Side-chain changes in a minibinder designed against RecX

The target was the bacterial regulatory protein RecX, with this sequence: MVNDVDKELSEKYCTRFGMISVEKGFISAEQVKEALSEQLDDNLANRPHRLIGRILLDRGWMTPQQIETVLNELFKRERTG

The starting design was a 74-residue minibinder: SLSMFEEFILSLEKNPEYAFELIEGSGGDPDLFLRVVKKNIASKKDRKKIKKVYDKKKKKLIALQKARAKKKKQ

Computed backbone of the complex, before any changes:
């Protein structure tokens, strides 16, 4: 059974991105949760919607190069299953 | 077997979880997304087609996330 945090990650379509980012040591699981909370808060407060990668960049928690690394890993894993 | 371009387009169109992961991770920034595409897809014509699909899926993702936030508000 999926708890509320796991469900939120799954429904935000960043579960694999977040997991790979933590696996590679670029951010912590807590930072992923905080970024998701900030994304939701933006929407609830009618602020402009930011996707997770934008929030991580704005916070200085990931660099563009680190994001590219994780995106390439996503691409590789989709191709190989 | 399918070419790299055909595999990527098929995944973007037929696997919304994967497409949305790429869009969320890139922050909707076409420059970050295109750097990944350029590393894997050499043809400029093919990269333009991939970008069109990316932009279309990005609009859908943003709409889904906004609708979900409204439901949580209520």

All structures and binding effects described here were predicted by a model, and experiments might show something different.

Round 1 introduced p.Met4Lys/p.Ser11Ile into the starting design and was predicted to be damaging. In binder helix 1, Met4 had rested against target Phe75 and Arg79, whereas lysine only grazed Arg79. Ile11 kept the serine's contact with target Glu78 and added Phe75, but binder Tyr18 lost that ring. Trading a hydrophobic contact for a positive charge near an arginine may have outweighed the gain. The starting design remained the current lead.

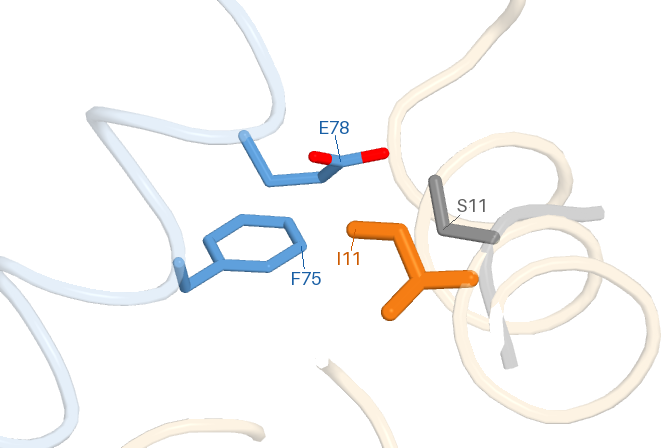
Binder change p.Ser11Ile beside target Phe75 and Glu78, with the old side chain gray, the new one orange and target residues blue. Each close-up shows one of several predicted models, with close polar atoms joined by dashes; a bond that most other predictions lack is treated as absent in the text.

Round 2 tested p.Gly27Tyr/p.Arg68Glu, which was far less likely to bind, by the model. Binder loop residue Gly27 had lightly touched target Leu51, Gly53 and Arg54, and binder Arg68 in helix 4 had brushed target Glu11 and Lys12. The variant could not be placed reliably, so crowding by the tyrosine ring and a cost of the charge reversal were both conjecture.

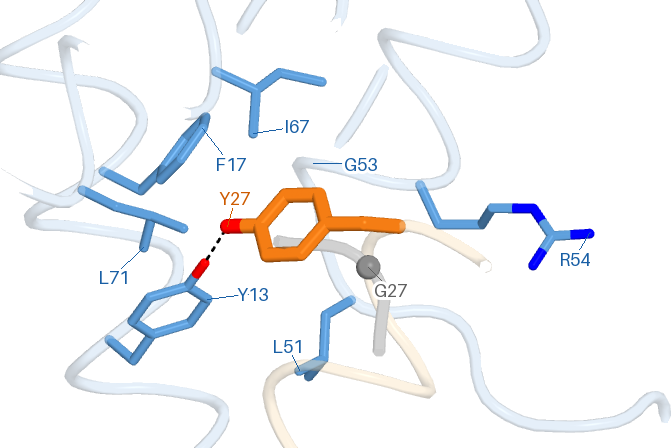
Binder change p.Gly27Tyr among target residues including Leu51, Gly53 and Arg54.

In round 3, p.Glu24Gln/p.Leu64Lys/p.Lys72Leu/p.Lys73Asn was predicted to be advantageous and became the current lead. In binder helix 2, Gln24 preserved the hydrogen bonds to target Gln39 and the backbone of Ile52 and Gly53, added a main-chain bond with Ile52, and shifted its packing from Leu51 to Ile52. A neutral amide may suit this partly hydrophobic site better than a carboxylate. Binder Lys72 had only skimmed target Leu40, while Leu72 packed against target Leu44. Binder Asn73 kept the bond to that leucine's backbone without the lysine's packing, and position 64 made no lasting contact either way. No single change could be credited.

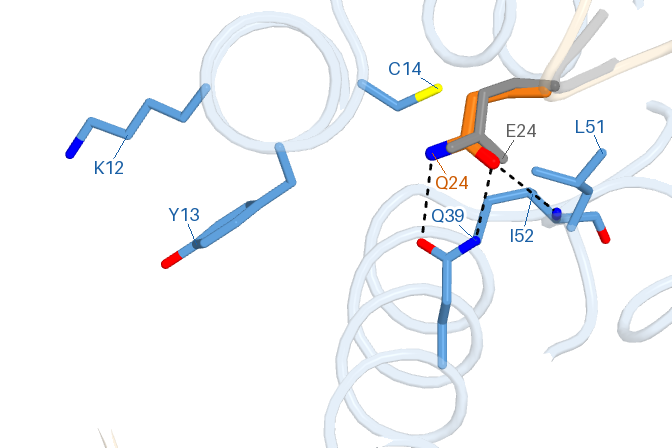
Binder change p.Glu24Gln with target residues including Gln39, Leu51 and Ile52.

Round 4 applied p.Leu10Glu/p.Gln24Glu/p.Asp55Glu/p.Lys60Ala, and the model rated binding much less likely. No dependable complex emerged. Of the changed binder residues, only Gln24 had steadily engaged the target, at Gln39, Ile52 and Gly53. Glutamate had bonded there in the starting design, so the contacts did not explain a loss this large.

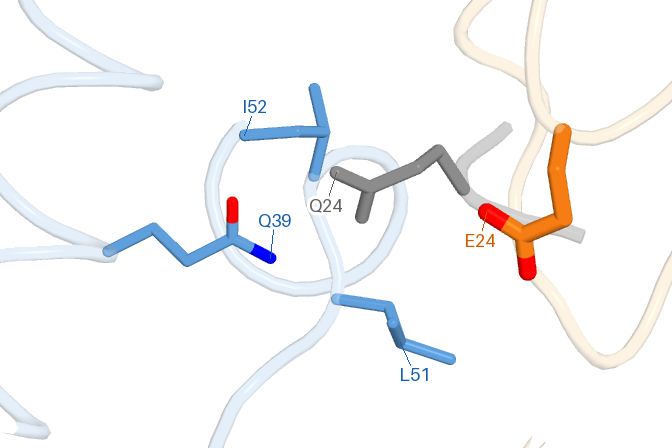
Binder change p.Gln24Glu, overlaid on the earlier pose, with target Gln39, Leu51 and Ile52.

Round 5 combined p.Ser11Ile/p.Asn40His, a pair predicted to be severely damaging. Binder Ser11 had hydrogen-bonded to target Glu78, and binder Asn40 in helix 3 had leaned on target Phe75. An isoleucine side chain cannot form that bond, but the variant's position on the target was too uncertain to assign a cause.

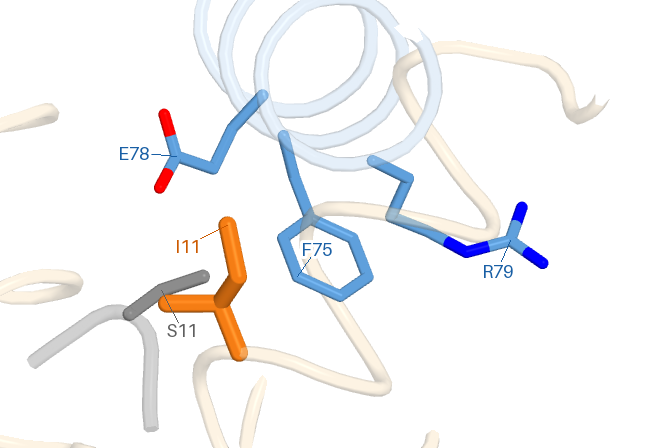
Binder change p.Ser11Ile, overlaid on the earlier pose, with target Phe75, Glu78 and Arg79.

With p.Glu7Arg/p.Asp55Glu, round 6 gave a design far less likely to bind, by the model. Glu7 in binder helix 1 had formed a salt bridge with target Arg79, and arginine put a like charge beside it instead. Binder Ser11 and Asn15 also lost their packing against target Glu78. Since binder position 55 had no stable target contact before or after, repulsion was the likelier cause.

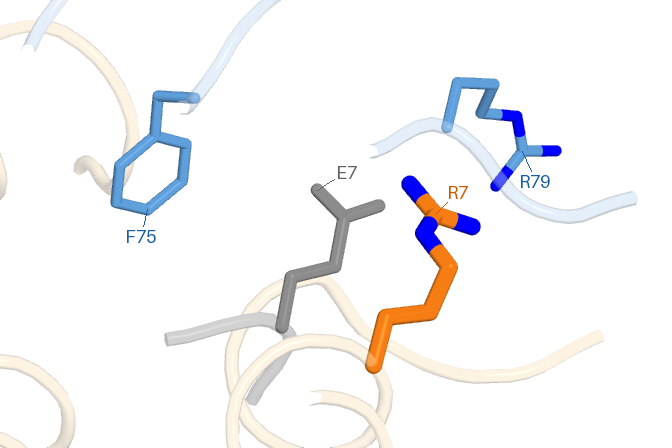
Binder change p.Glu7Arg with target Phe75 and Arg79.

Round 7 made p.Asn40His/p.Val53Ile, which was more likely to bind, by the model, and was carried forward as the current lead. Binder His40 stayed against target Phe75 and gained a hydrogen bond to target Asn72, in keeping with a ring that can both pack and bond. Binder position 53 remained off the interface. Elsewhere, binder Leu22, Gln24 and Leu32 gained contact with target Leu74, Tyr13 and Glu68, respectively, while some contacts with target Glu78 and Phe17 lapsed. Histidine plausibly contributed, although its presence in round 5 showed that the accompanying change mattered.

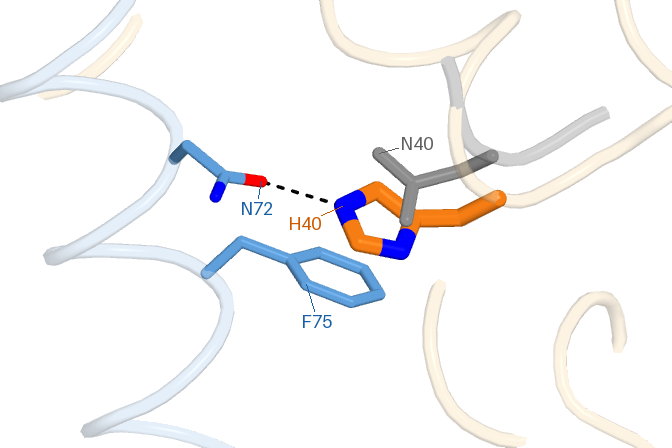
Binder change p.Asn40His with target Asn72 and Phe75.

The changes in round 8, p.Glu7Arg/p.Glu17Asp, were predicted to be damaging. Binder Arg7 lay against target Arg79, but the salt bridge was gone again. In binder helix 2, the shorter Asp17 retained the salt bridge to target Lys12 while giving up the glutamate's packing against Lys12 and Tyr13. Either loss could have contributed, despite a restored hydrogen bond from binder Ser11 to target Glu78.

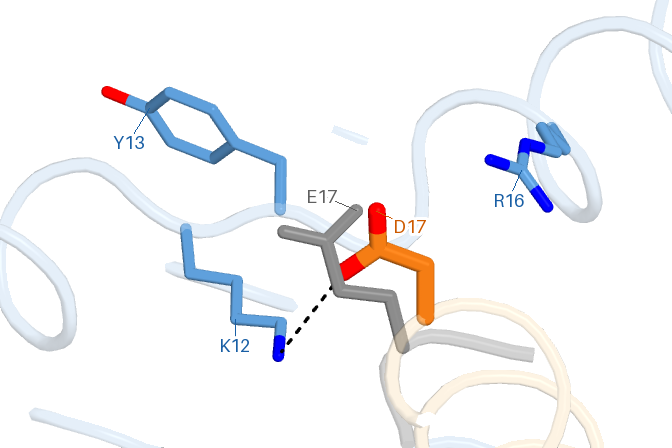
Binder change p.Glu17Asp with target Lys12, Tyr13 and Arg16.

Round 9 introduced p.Phe20Leu/p.Glu21Val in helix 2, making binding much less likely, by the model. Binder Glu21 had hydrogen-bonded to the target backbone from Cys14 through Phe17, at the start of a helix, where exposed amide groups typically welcome a carboxylate. Valine offered only packing, against target Tyr13, Phe17 and Leu74. Binder Leu20 also lost the phenylalanine's contact with target Tyr13. Hydrophobic contact apparently could not replace the polar network.

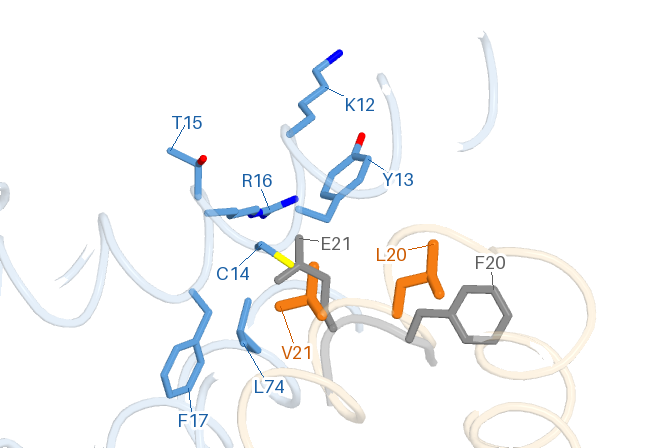
Binder changes p.Phe20Leu/p.Glu21Val with target Lys12 through Phe17 and Leu74.

In round 10, p.Glu21Ala/p.Asp29Ser/p.Ile62Phe/p.Leu72Ile was predicted to be damaging. Binder Ala21 touched target Arg16 and Leu74 but, like valine, lacked the backbone hydrogen bonds, probably the main cost. In binder helix 4, Phe62 reached target Leu51 as well as His49, while Ile72 kept target Leu44 and lost Asp6. Binder loop position 29 had no steady partner in either design. Retaining binder Phe20 or adding new packing may have made the decline smaller than in round 9.

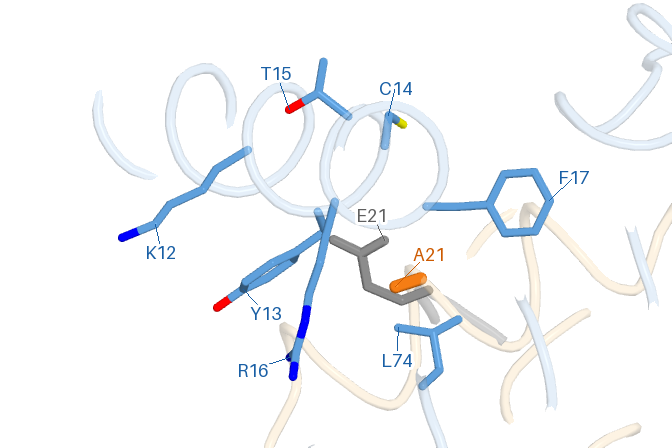
Binder change p.Glu21Ala with target Lys12 through Phe17 and Leu74.

Round 11 tested p.Gly25Ala/p.Asn73Asp, and the predicted damage was large. Gly25 in binder helix 2 had made only glancing contacts, whereas alanine pressed against target Phe17 and Leu71. Binder Asp73 lost the hydrogen bond to the backbone of target Leu44, perhaps because its side chain lacks a donor. Binder Met4, Glu7 and Asn15 also lost interactions with target Phe75, Arg79 and Glu78, respectively, suggesting that the added methyl group might have disturbed a close fit.

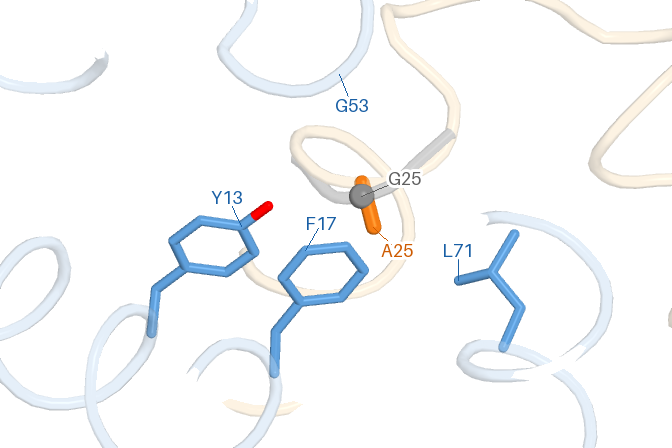
Binder change p.Gly25Ala with target Tyr13, Phe17, Gly53 and Leu71.

Round 12, p.Val36Lys/p.Gln65Asn, left the design far less likely to bind, by the model. Val36 in binder helix 3 had nestled against target Glu68, Leu71 and Asn72, whereas lysine made only a hydrogen bond to Asn72. Shortening binder Gln65 removed its bond and packing with target His49. The binder also sat differently on the target, so these losses could have been causes or consequences of the shift.

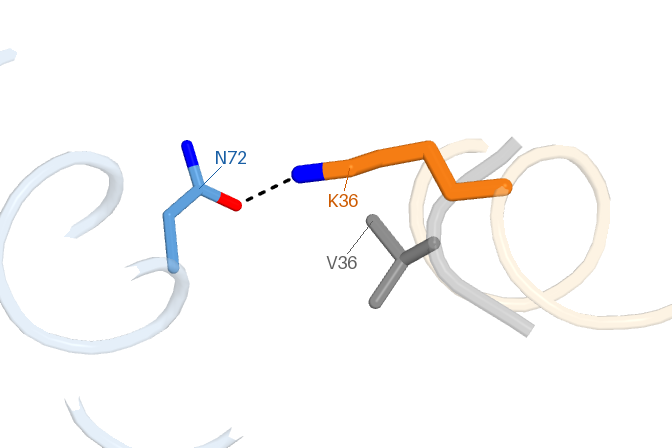
Binder change p.Val36Lys with target Asn72, the old binder overlaid on the new pose.

For round 13, p.Gly27Pro/p.Leu32Ile was predicted to be strongly damaging. Leu32 in binder helix 3 had covered target Pro64, Ile67 and Glu68, and binder Gly27 had sat near target Gly53. The model found no trustworthy arrangement for the variant. Proline may have restricted the loop's backbone, or isoleucine's branching may have fitted poorly.

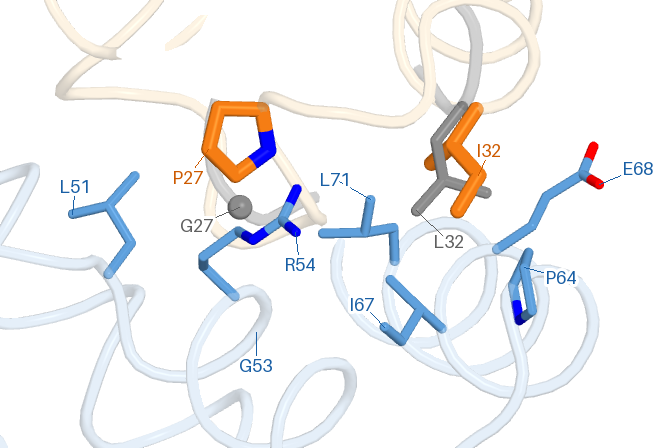
Binder changes p.Gly27Pro/p.Leu32Ile with target residues including Gly53, Pro64, Ile67 and Glu68.

Round 14 brought together p.Phe8Tyr/p.Gly28Tyr/p.Ile62Val/p.Arg68Ser, and binding became much less likely, by the model. In the current lead, Phe8 met target Phe75, Gly28 grazed target Leu51, and Ile62 met target His49. Binder Arg68 formed a salt bridge with target Asp6 and lay against Leu9. The variant's contacts could not be established, leaving added loop bulk and the missing positive charge among several possible explanations.

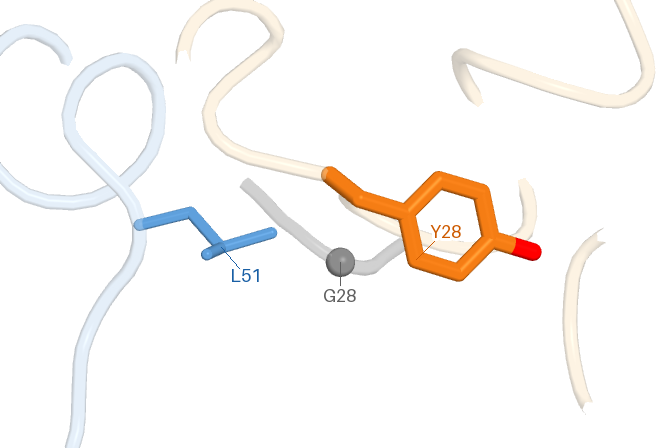
Binder change p.Gly28Tyr with target Leu51.

In round 15, p.Phe20Tyr/p.Val36Ala/p.Lys39Ala/p.Asn73Ile was predicted to be highly damaging, and no reliable binding mode resulted. Alanine would offer less surface than binder Val36 had presented to target Leu71, while binder Lys39 had only skirted target Glu68 and Asn72. The contacts of binder Phe20 with target Tyr13 and binder Asn73 with target Leu44 were also at stake, and these effects could not be separated.

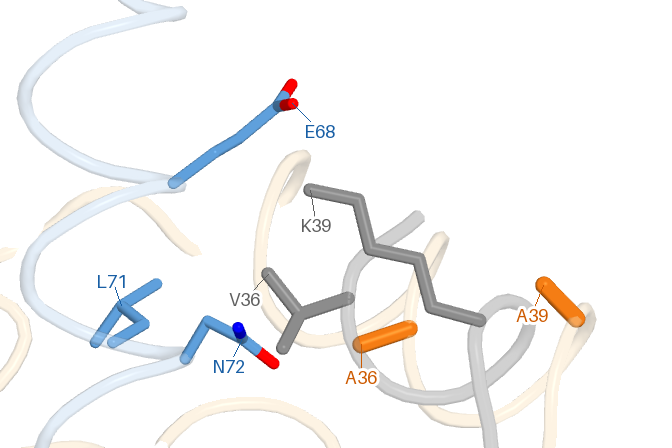
Binder changes p.Val36Ala/p.Lys39Ala, overlaid on the earlier pose, with target Glu68, Leu71 and Asn72.

Round 16 examined p.Tyr18Asp/p.Arg68Gln/p.Ala69Gly/p.Leu72Ala, which the model judged far less likely to bind. Tyr18 in binder helix 2 had rested on target Leu74 and Glu78. Aspartate gained a salt bridge to target Arg16 but lost Leu74 and brought a negative charge close to Glu78. In binder helix 4, Gln68 and Ala72 no longer held target Asp6, Leu9 and Leu44, and Gly69 scarcely reached target Asn43. The new salt bridge seemed unable to offset such widespread losses.

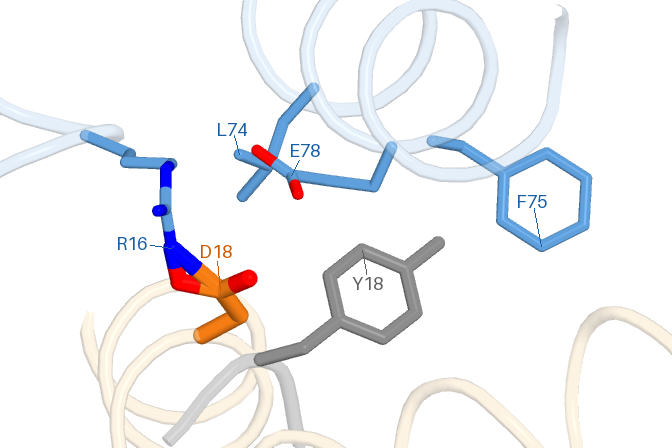
Binder change p.Tyr18Asp with target Arg16, Leu74, Phe75 and Glu78.

Round 17 paired p.Ser26Met/p.Gly27Ser, with a severely damaging predicted effect. Ser26, at the end of binder helix 2, had lightly contacted target Ile67 and Leu71. As with tyrosine and proline at binder position 27, the complex could not be modelled with confidence. That pattern suggested a need for glycine's small size or flexibility, although Gly27 was never changed alone.

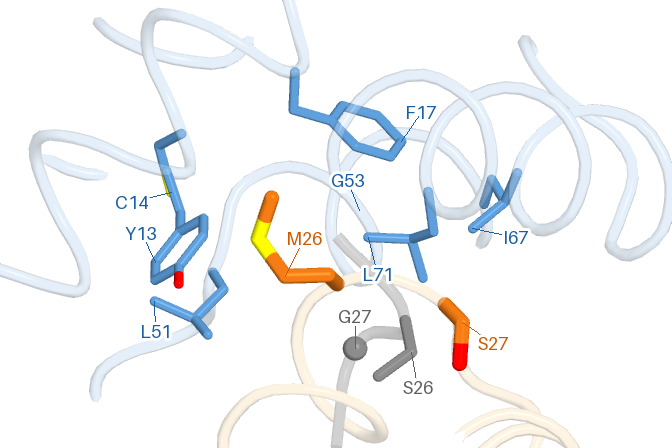
Binder changes p.Ser26Met/p.Gly27Ser with target residues including Leu51, Gly53, Ile67 and Leu71.

In round 18, p.Gln24Trp/p.Gly25Leu/p.His40Asn/p.Leu61Tyr was much less likely to bind, by the model, and its placement was unresolved. Binder Gln24 had bonded to target Gln39, Ile52 and Gly53, binder His40 had bonded to target Asn72, and binder Leu61 had packed against target Tyr13 and Leu51. Bulky side chains at binder positions 24 and 25 plausibly prevented the two backbones from approaching closely.

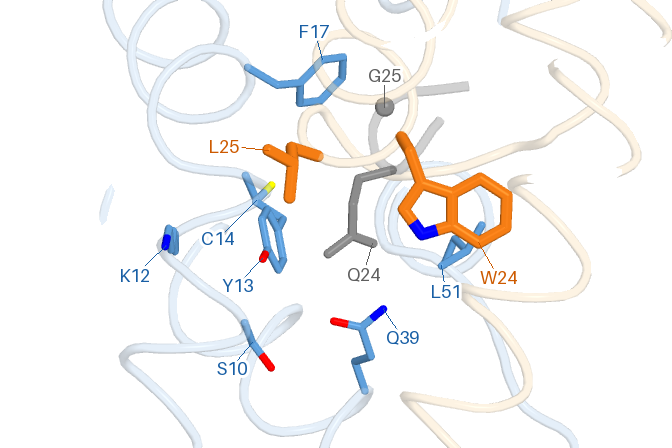
Binder changes p.Gln24Trp/p.Gly25Leu, overlaid on the earlier pose, with target residues including Tyr13, Phe17, Gln39 and Leu51.

The best design overall came from round 7 and carried p.Glu24Gln/p.Asn40His/p.Val53Ile/p.Leu64Lys/p.Lys72Leu/p.Lys73Asn. It had a confidently predicted interface and was far more likely to bind than the starting design, by the model.

Its sequence was: SLSMFEEFILSLEKNPEYAFELIQGSGGDPDLFLRVVKKHIASKKDRKKIKKIYDKKKKKLIAKQKARAKKLNQ

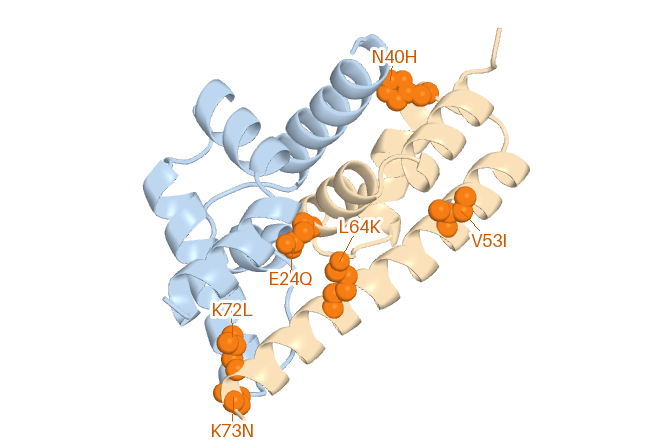
The whole final complex, with the target pale blue, the binder pale orange and side chains that differ from the start as orange spheres.

Taken together, the predictions favored a binder whose helix 2 hydrogen-bonded to the RecX backbone: glutamate at position 21 for target Cys14 through Phe17, and glutamine at 24 for target Ile52, Gly53 and nearby Gln39. They also favored complementary charges, with binder Glu7, Glu17, Arg35 and Arg68 facing target Arg79, Lys12, Glu68 and Asp6, respectively. Because every round combined changes, these preferences for individual positions were inferences.

The preferred packing placed binder Met4 and Phe8 on target Phe75, aromatic binder residues 18 and 20 on target Leu74 and Tyr13, and aliphatic binder residues 32 and 36 along the target helix from Pro64 to Asn72. Binder His40 supplied a polar ring for target Asn72 and Phe75. In binder helix 4, Ile62 and Gln65 engaged target His49, and Leu72 and Asn73 engaged target Leu44, each pair combining packing with hydrogen bonding. The predictions disfavored replacing the glycines at binder positions 25, 27 and 28, putting positive charge at 4, 7 or 36, trimming the contacting side chains of helix 4, and exchanging the carboxylate at 21 for a nonpolar group.